# Fitting a nanobody to dihydroneopterin aldolase

A surface that mixes charged and nonpolar side chains poses a chemical problem. Covering hydrocarbon is generally favorable, but covering a charge strips away water that the binder must replace with suitable partners. This site on dihydroneopterin aldolase from Sphingomonas presents both kinds of surface to a nanobody. All structures and effects on binding described here are computed, not measured, and may be mistaken.

Target: MAPITDRGGAHAELRITVRDLPVMADIGINPHEIGYRQPLIVSVTLGMDRVARDTIDATIDYRQVARAAEALGEQRIALIETFADRLAHACLALSGHAHWCEVTIDKPHALPAGIASITARYETADAAAGRTSAPGT

Starting nanobody: QLQLVESGGGLVQPGGSLRLSCEASGFIYFNSVDYWYRQAPGKQRELVAFITSVGNTFYADSVKGRFTISRDNAKNTVYLQMNSLRPEDTAIYYCAKSVRYDGISEYYWGKGTPVTVSS

Folding the sequences together gives this model.
């Protein structure tokens, strides 16, 4: 029987998504945007290990993710990149179970003929270390 | 290819009603955000309303209480019910759809349907 580190390397991953959450925010650098709230469409995906127990403390509470996004919308943030960065770090801080967070923000007011969007992905140091450590132990 | 076709525009008297439809054809995607924009002559295109994949809605202040966005997934159609129309609602109305797939956002636009509100 192979050692636990040699069991084929399979690790189940769970992804928890809050998708297409509308958040009213005072965001943007253009003079007509400053001091006004506009809708952002926010999506957050968190990656974690498979849930070991049927309890809320073994997973990530997606309601807290939504509240984090709404709380950031209550302050003035100039760039959607900054909003995404702060949201991702806030979400990673909600639980020790998350290994990475990906945030997508659409800004439907931004362009005369399109929608501005950004996607940002952040990993914990433990997740990065886990990918680079593969000794034959 | 996903295509969007608007219909239901036309000439209407002030205080009247119209229902715009945006029918999607081709490769259909159910997890989308659907939008209505409008552009009056000589003005920038403006957001009128959207409905998210889970049914959350937004309305511009100028249309709140008069316009309603809805979606019928069985017909692949998004609607804009426009009541109590005013001359300032005169514009070309465009539907749009954003679709998120595997970390990529794709955006699709209709060609527009004209709405004229005039006595």
């Amino acid at each position: 029987m192979a050692p636990i580190t040699d069991r084929g390397g399979a690790h189940a991953e769970l992804r928890i998504t809050v998708r297409d959450l509308p958040v009213m925010a005072d965001i943007g650098i253009n003079p007509h945007e400053i001091g006004y709230r506009q809708p952002l469409i926010v999506s957050v995906t968190l990656g974690m290990d498979r849930v070991a127990r049927d309890t809320i403390d073994a997973t990530i509470d997606y309601r807290q993710v939504a509240r984090a996004a709404e709380a950031l919308g209550e302050q003035r943030i100039a760039l959607i990149e900054t909003f995404a960065d702060r949201l991702a770090h806030a979400c990673l801080a909600l639980s020790g179970h998350a290994h990475w967070c990906e945030v997508t923000i659409d800004k439907p007011h931004a362009l005369p003929a399109g929608i501005a969007s950004i996607t940002a992905r952040y990993e914990t140091a433990d997740a990065a270390a886990g990918r680079t450590s593969a000794p034959g132990t | 290819q996903l295509q969007l076709v608007e219909s239901g525009g036309g000439l209407v008297q002030p205080g009247g009603s119209l229902r715009l439809s945006c029918e999607a054809s081709g490769f259909i995607y159910f997890n989308s955000v659907d939008y209505w924009y409008r552009q009056a002559p000589g003005k920038q295109r403006e957001l009128v309303a959207f409905i998210t994949s889970v049914g959350n809605t937004f309305y511009a202040d100028s249309v709140k209480g008069r316009f309603t966005i809805s979606r019928d997934n069985a017909k692949n159609t998004v609607y804009l019910q426009m009541n109590s129309l005013r001359p300032e609602d005169t514009a070309i109305y465009y539907c749009a759809k954003s679709v998120r797939y595997d970390g990529i956002s794709e955006y699709y636009w209709g060609k527009g349907t004209p709405v004229t509100v005039s006595s």

Residues are numbered sequentially along each chain, without an antibody numbering scheme. Initially, the binder's Tyr35, Phe50 and Phe58 cover a patch that includes target Pro22, Met24, Pro39, Ile41 and Pro108, while its Arg100 pairs with target Asp20 and Asp106. Each mutant is made from, and compared with, the current lead, meaning the best design so far.

## The CDR2 contact with target Asp20

With p.Thr52Ser, predicted affinity falls sharply. Binder Thr52 rests against target Asp20, whereas the mutant cannot be placed reliably on the target. Serine keeps the hydroxyl but lacks the methyl group, which suggests that threonine's branched shape matters.

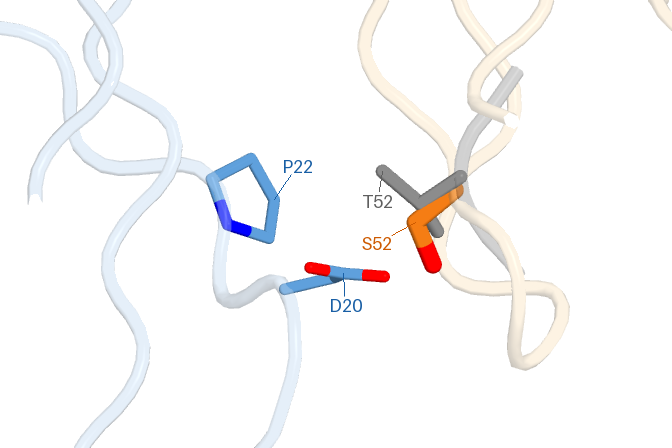
The mutation p.Thr52Ser beside target Asp20 and Pro22, with the old side chain gray, the new one orange and target residues blue. Dashes in these pictures mark polar contacts in a single prediction; only those that persist from model to model count as bonds in the text.

The mutation p.Thr52His also ranks far worse, so the starting design remains the current lead. No dependable binding geometry emerges. An imidazole ring may be too bulky for the space that threonine occupies beside target Asp20.

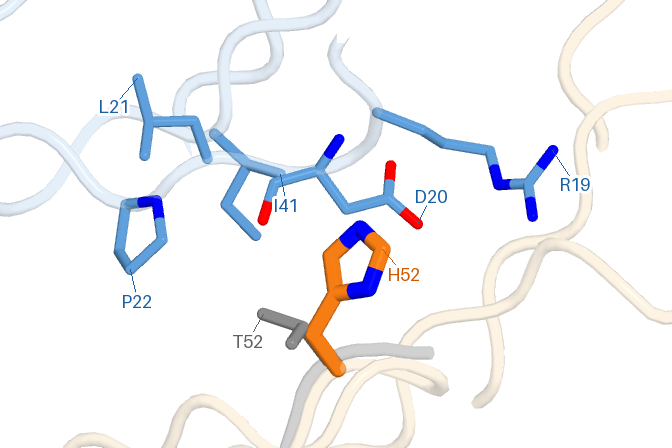
The p.Thr52His mutant laid onto the earlier pose, near target Arg19, Asp20, Pro22 and Ile41.

## CDR1, CDR3 and the acidic pair

Together, p.Phe30Asp and p.Ser98Arg are expected to enhance affinity, and both are carried forward. Binder position 30 has no lasting target contact before or after. Ser98 only grazes target Asp106, but Arg98 forms salt bridges with both Asp20 and Asp106. This charge pairing is a plausible source of the gain, although the two mutations are not separated.

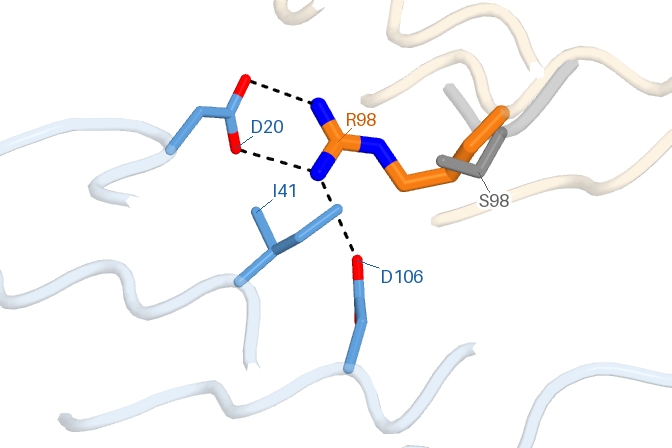
The mutation p.Ser98Arg with target Asp20, Ile41 and Asp106.

Adding p.Asp34Asn and p.Ser105Thr raises predicted affinity, and this mutant becomes the current lead. Neither residue at binder position 34 steadily contacts the target, and Thr105 gains only a glancing touch on target Ser117. These contacts do not explain the improvement.

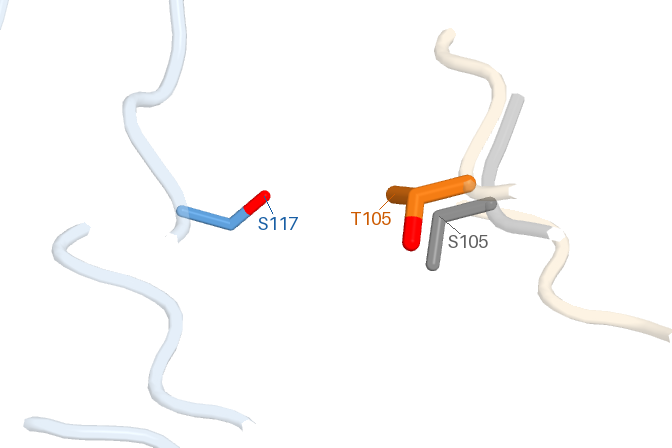
The mutation p.Ser105Thr beside target Ser117.

The mutant carrying p.Arg98Lys and p.Tyr107Trp ranks far worse. In the current lead, Arg98 bridges the target's acidic pair and Tyr107 hydrogen-bonds to target Asp106; the mutant has no trustworthy placement. Lysine keeps the charge but lacks arginine's broad guanidinium group, and tryptophan trades a hydroxyl for bulk. Either change could be responsible.

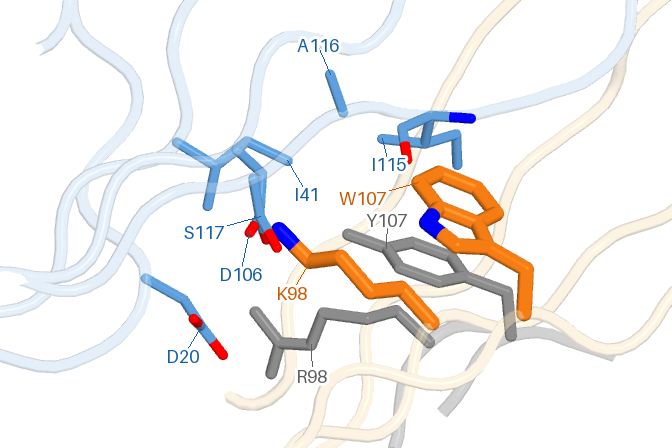
The mutations p.Arg98Lys and p.Tyr107Trp laid onto the earlier pose, near target Asp20, Asp106 and Ser117.

Combining p.Asn34Asp with p.Tyr107Val is expected to reduce affinity. Binder Val107 lies against target Ile115 but cannot supply tyrosine's hydrogen bond to Asp106. That loss may matter, but so may the return of an acid at binder position 34, even without a steady target contact.

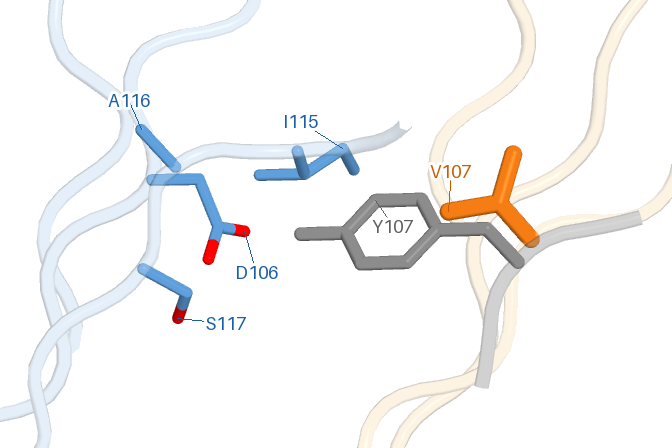
The mutation p.Tyr107Val with target Asp106, Ile115, Ala116 and Ser117.

## The loops around target Asp20

Predicted affinity falls with p.Thr52Ile. Isoleucine retains the contact with target Asp20 and reaches Pro22, while binder Asn56 loses its own contact with that proline. The penalty is milder than for serine or histidine, perhaps because isoleucine shares threonine's beta branch, though it is larger and has no hydroxyl.

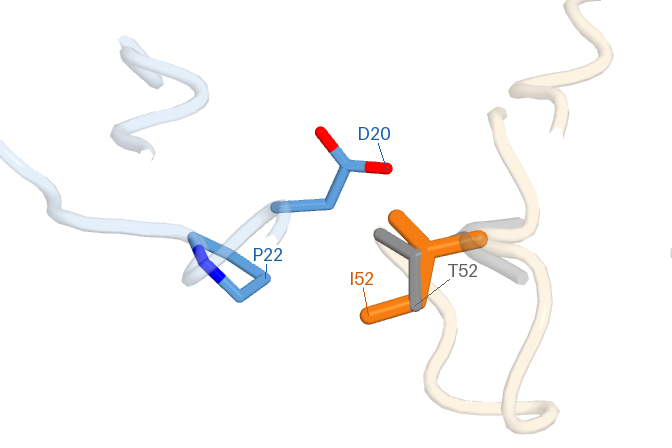
The mutation p.Thr52Ile beside target Asp20 and Pro22.

The mutation p.Ser32Tyr ranks better and joins the current lead. Binder Ser32 has no persistent target contact, and tyrosine only brushes target Asp20. So faint a contact hardly accounts for the gain; an effect on the shape of CDR1 is one possibility.

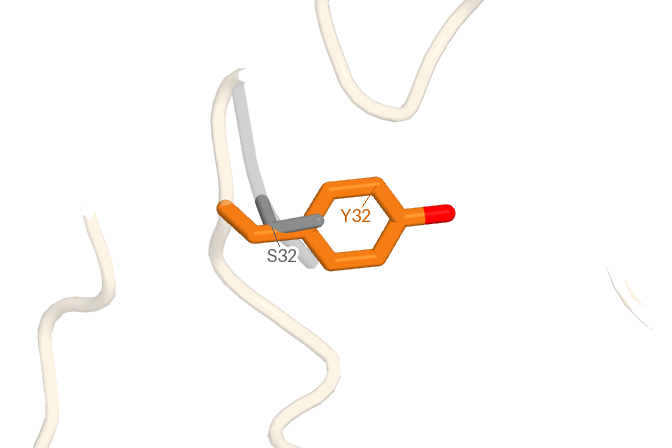
The mutation p.Ser32Tyr, with no target residue near enough to draw.

With p.Arg98Asp, a large reduction in affinity is expected. Arginine's salt bridges to target Asp20 and Asp106 give way to a complex too uncertain to interpret. Repulsion is the likely cause, since the mutation puts a carboxylate where a positive charge serves the target's acids.

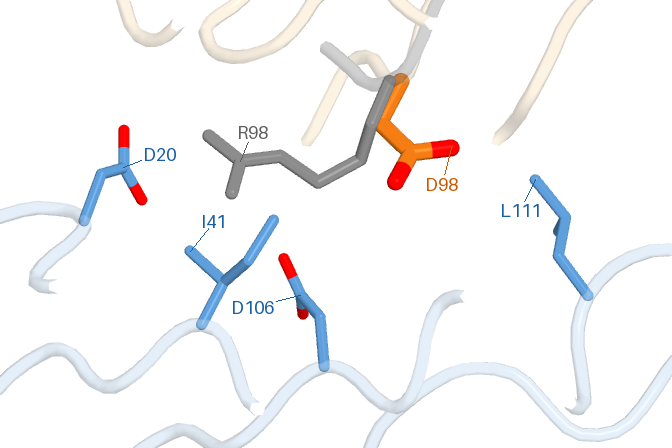
The p.Arg98Asp mutant laid onto the earlier pose, with target Asp20, Ile41, Asp106 and Leu111.

## The nonpolar surface

The pair p.Val33Ile and p.Tyr107Val ranks worse. Binder Ile33 keeps valine's contacts with target Asp20 and Ile41. Tyr107, which in the current lead now rests on target Leu111 and Ala116, becomes a valine touching Ile115. Binder Tyr35 also gains Ile115, but binder Tyr37 loses its packing on target Leu111 and Pro112, and binder Phe50 loses target Pro108. Both mutants containing Val107 rank worse, which casts suspicion on it without isolating it.

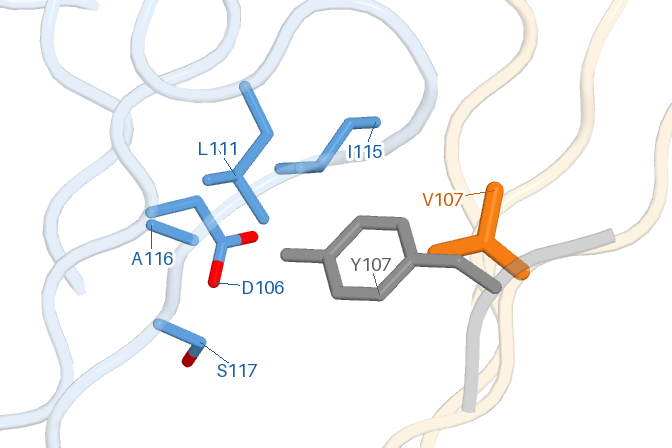
The mutation p.Tyr107Val among target Asp106, Leu111, Ile115 and Ala116.

When p.Asp30Glu accompanies p.Phe50Leu, predicted affinity falls. Either acid at binder position 30 merely skims target Arg19. Phe50 spans target Pro22, Pro39, Ile41 and Pro108, whereas leucine reaches only Ile41, and binder Val33 and Tyr35 lose their hold on that residue. Thinner nonpolar packing is the likelier explanation, though the glutamate may contribute.

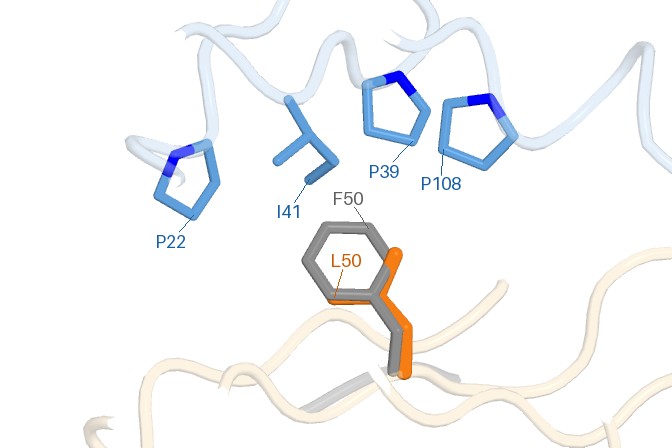
The mutation p.Phe50Leu with target Pro22, Pro39, Ile41 and Pro108.

## The charged strands and their neighbors

The mutations p.Ser53Pro and p.Ala96Ser are expected to reduce affinity greatly. In the current lead, Ser53 hydrogen-bonds to target Arg19 and Ala96 lightly touches target Leu111; the mutant's contacts cannot be assigned with confidence. Proline removes a hydroxyl and constrains the backbone, while serine adds polarity near a leucine, so either could do harm.

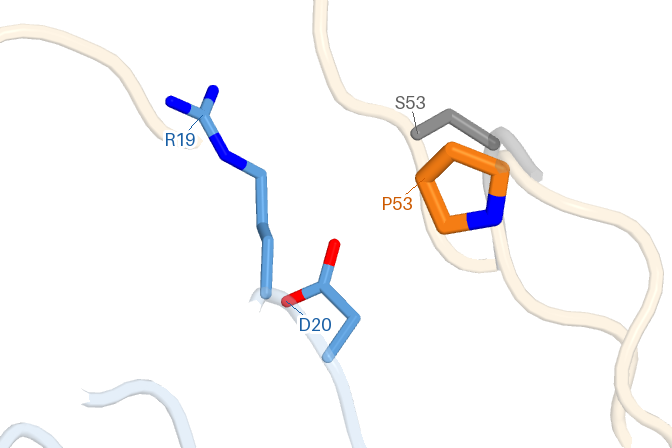
The mutation p.Ser53Pro beside target Arg19 and Asp20.

On its own, p.Arg100His ranks far worse. Binder Arg100 forms a salt bridge with target Asp106, and the mutant finds no convincing arrangement. Histidine is shorter and mostly uncharged at neutral pH, so it probably cannot maintain the pairing. The binder's Arg98 apparently does not compensate.

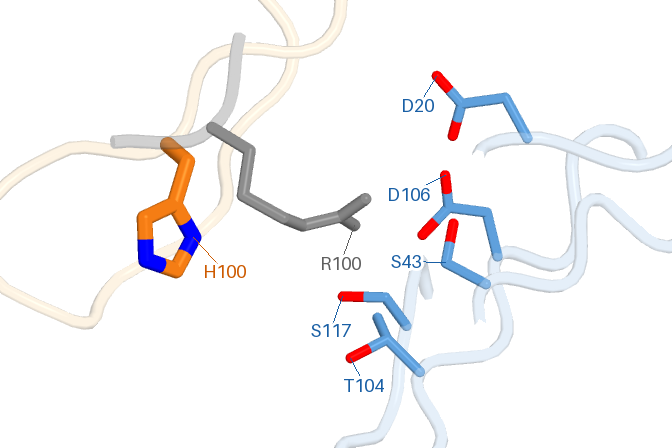
The p.Arg100His mutant laid onto the earlier pose, near target Asp20, Ser43, Thr104 and Asp106.

With p.Thr52His and p.Tyr107Met, predicted affinity drops steeply. The original residues lie against target Asp20 and against Leu111 and Ala116, respectively, but their replacements cannot be located reliably. His52 is already damaging alone in the starting design, so this mutant says little about methionine.

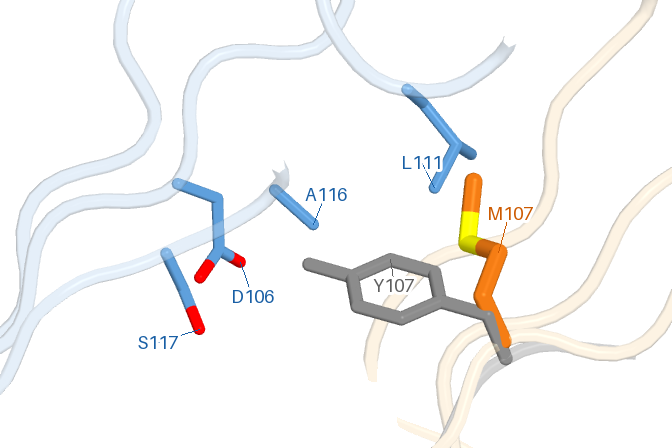
The mutation p.Tyr107Met laid onto the earlier pose, with target Asp106, Leu111, Ala116 and Ser117.

The combination of p.Val33Met and p.Arg98Asn ranks far worse. Its binding geometry is unresolved. Methionine may fit poorly where binder Val33 meets target Asp20 and Ile41, and neutral asparagine cannot reproduce the salt bridges to Asp20 and Asp106. The result agrees with the other mutants that replace Arg98, without apportioning the loss.

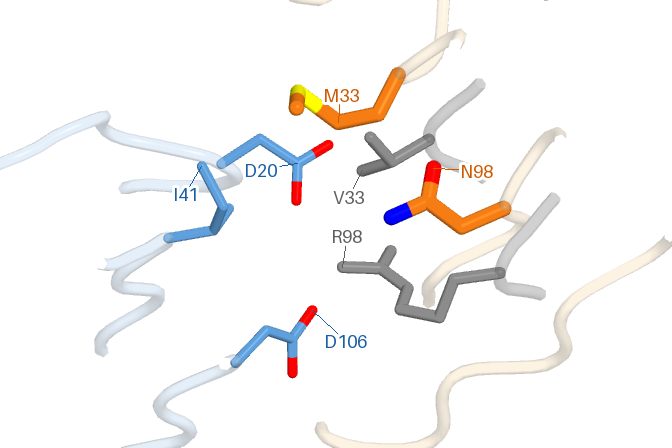
The mutations p.Val33Met and p.Arg98Asn with target Asp20, Ile41 and Asp106.

Introducing p.Ser53Arg with p.Tyr107Asn is expected to reduce affinity severely. At binder position 53, a hydrogen bond to target Arg19 becomes a close approach of positive charges. Asn107 exchanges tyrosine's contacts with target Leu111 and Ala116 for packing on Ile115 and a hydrogen bond to its backbone. Binder Tyr35 also gains Ile115, while binder Asn31 loses target Arg19 and binder Tyr37 loses target Leu111 and Pro112. Repulsion and shifted packing may both contribute.

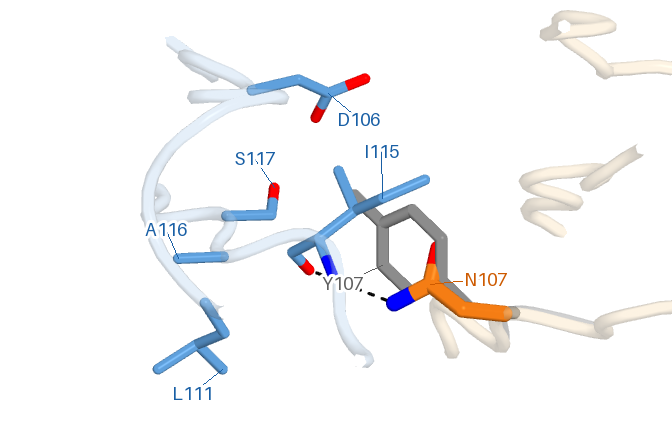
The mutation p.Tyr107Asn among target Asp106, Leu111, Ile115 and Ala116.

## The CDR2 aromatic pair

For p.Phe50Trp with p.Phe58Leu, predicted affinity falls a long way. Binder Phe50 covers the patch around target Ile41, and Phe58 lies on target Met24 and Pro39; the mutant yields no credible complex. Tryptophan may crowd the first site, or leucine may underfill the second.

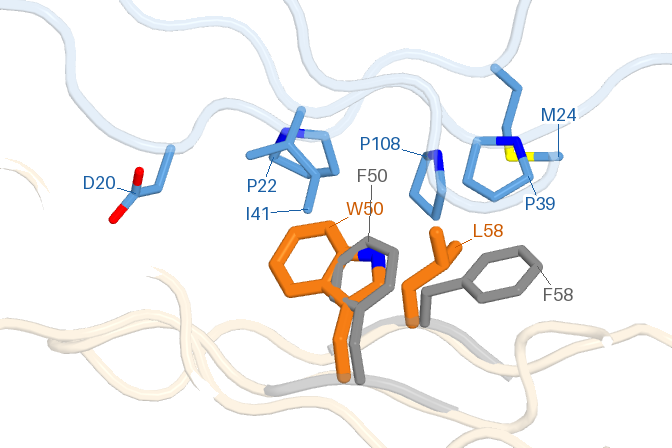
The mutations p.Phe50Trp and p.Phe58Leu near target Pro22, Met24, Pro39, Ile41 and Pro108.

## The interface as a whole

The best design carries p.Phe30Asp, p.Ser32Tyr, p.Asp34Asn, p.Ser98Arg and p.Ser105Thr. It ranks far better than the start, and its interface is predicted with confidence.

Final nanobody: QLQLVESGGGLVQPGGSLRLSCEASGFIYDNYVNYWYRQAPGKQRELVAFITSVGNTFYADSVKGRFTISRDNAKNTVYLQMNSLRPEDTAIYYCAKRVRYDGITEYYWGKGTPVTVSS

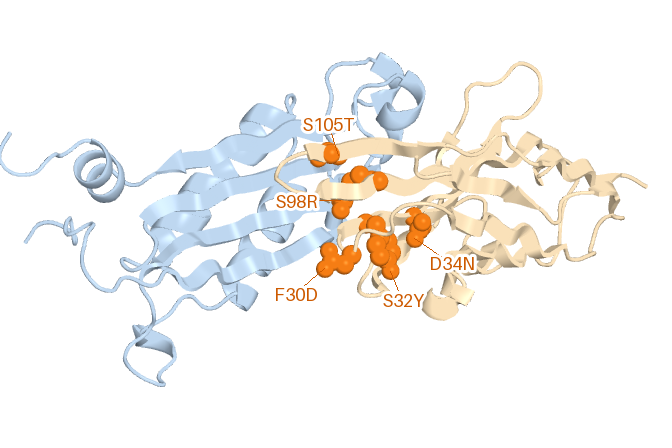
The final complex, with the target pale blue, the binder pale orange and side chains that differ from the start as orange spheres.

The predictions favor arginine at binder positions 98 and 100, the first pairing with target Asp20 and Asp106 and the second with Asp106. Alongside these charges, they favor phenylalanine at 50 and 58 over the target's proline-rich patch, supported by binder Val33, Tyr35 and Tyr37. Tyrosine at 107 covers target Leu111 and Ala116, although the evidence at 50, 58 and 107 comes only from paired mutations. CDR2 is best served by a compact, branched threonine at 52 and, less certainly, a small hydrogen-bonding residue at 53. Binder Tyr32 and the Asn34 and Thr105 pair are also favored, for reasons the contacts leave open.

The predictions argue against an acid at 98, histidine at 100, and either shrinking or enlarging Thr52. More tentatively, they disfavor proline or a positive charge facing target Arg19, and any resizing of the aromatic side chains at binder positions 50, 58 and 107.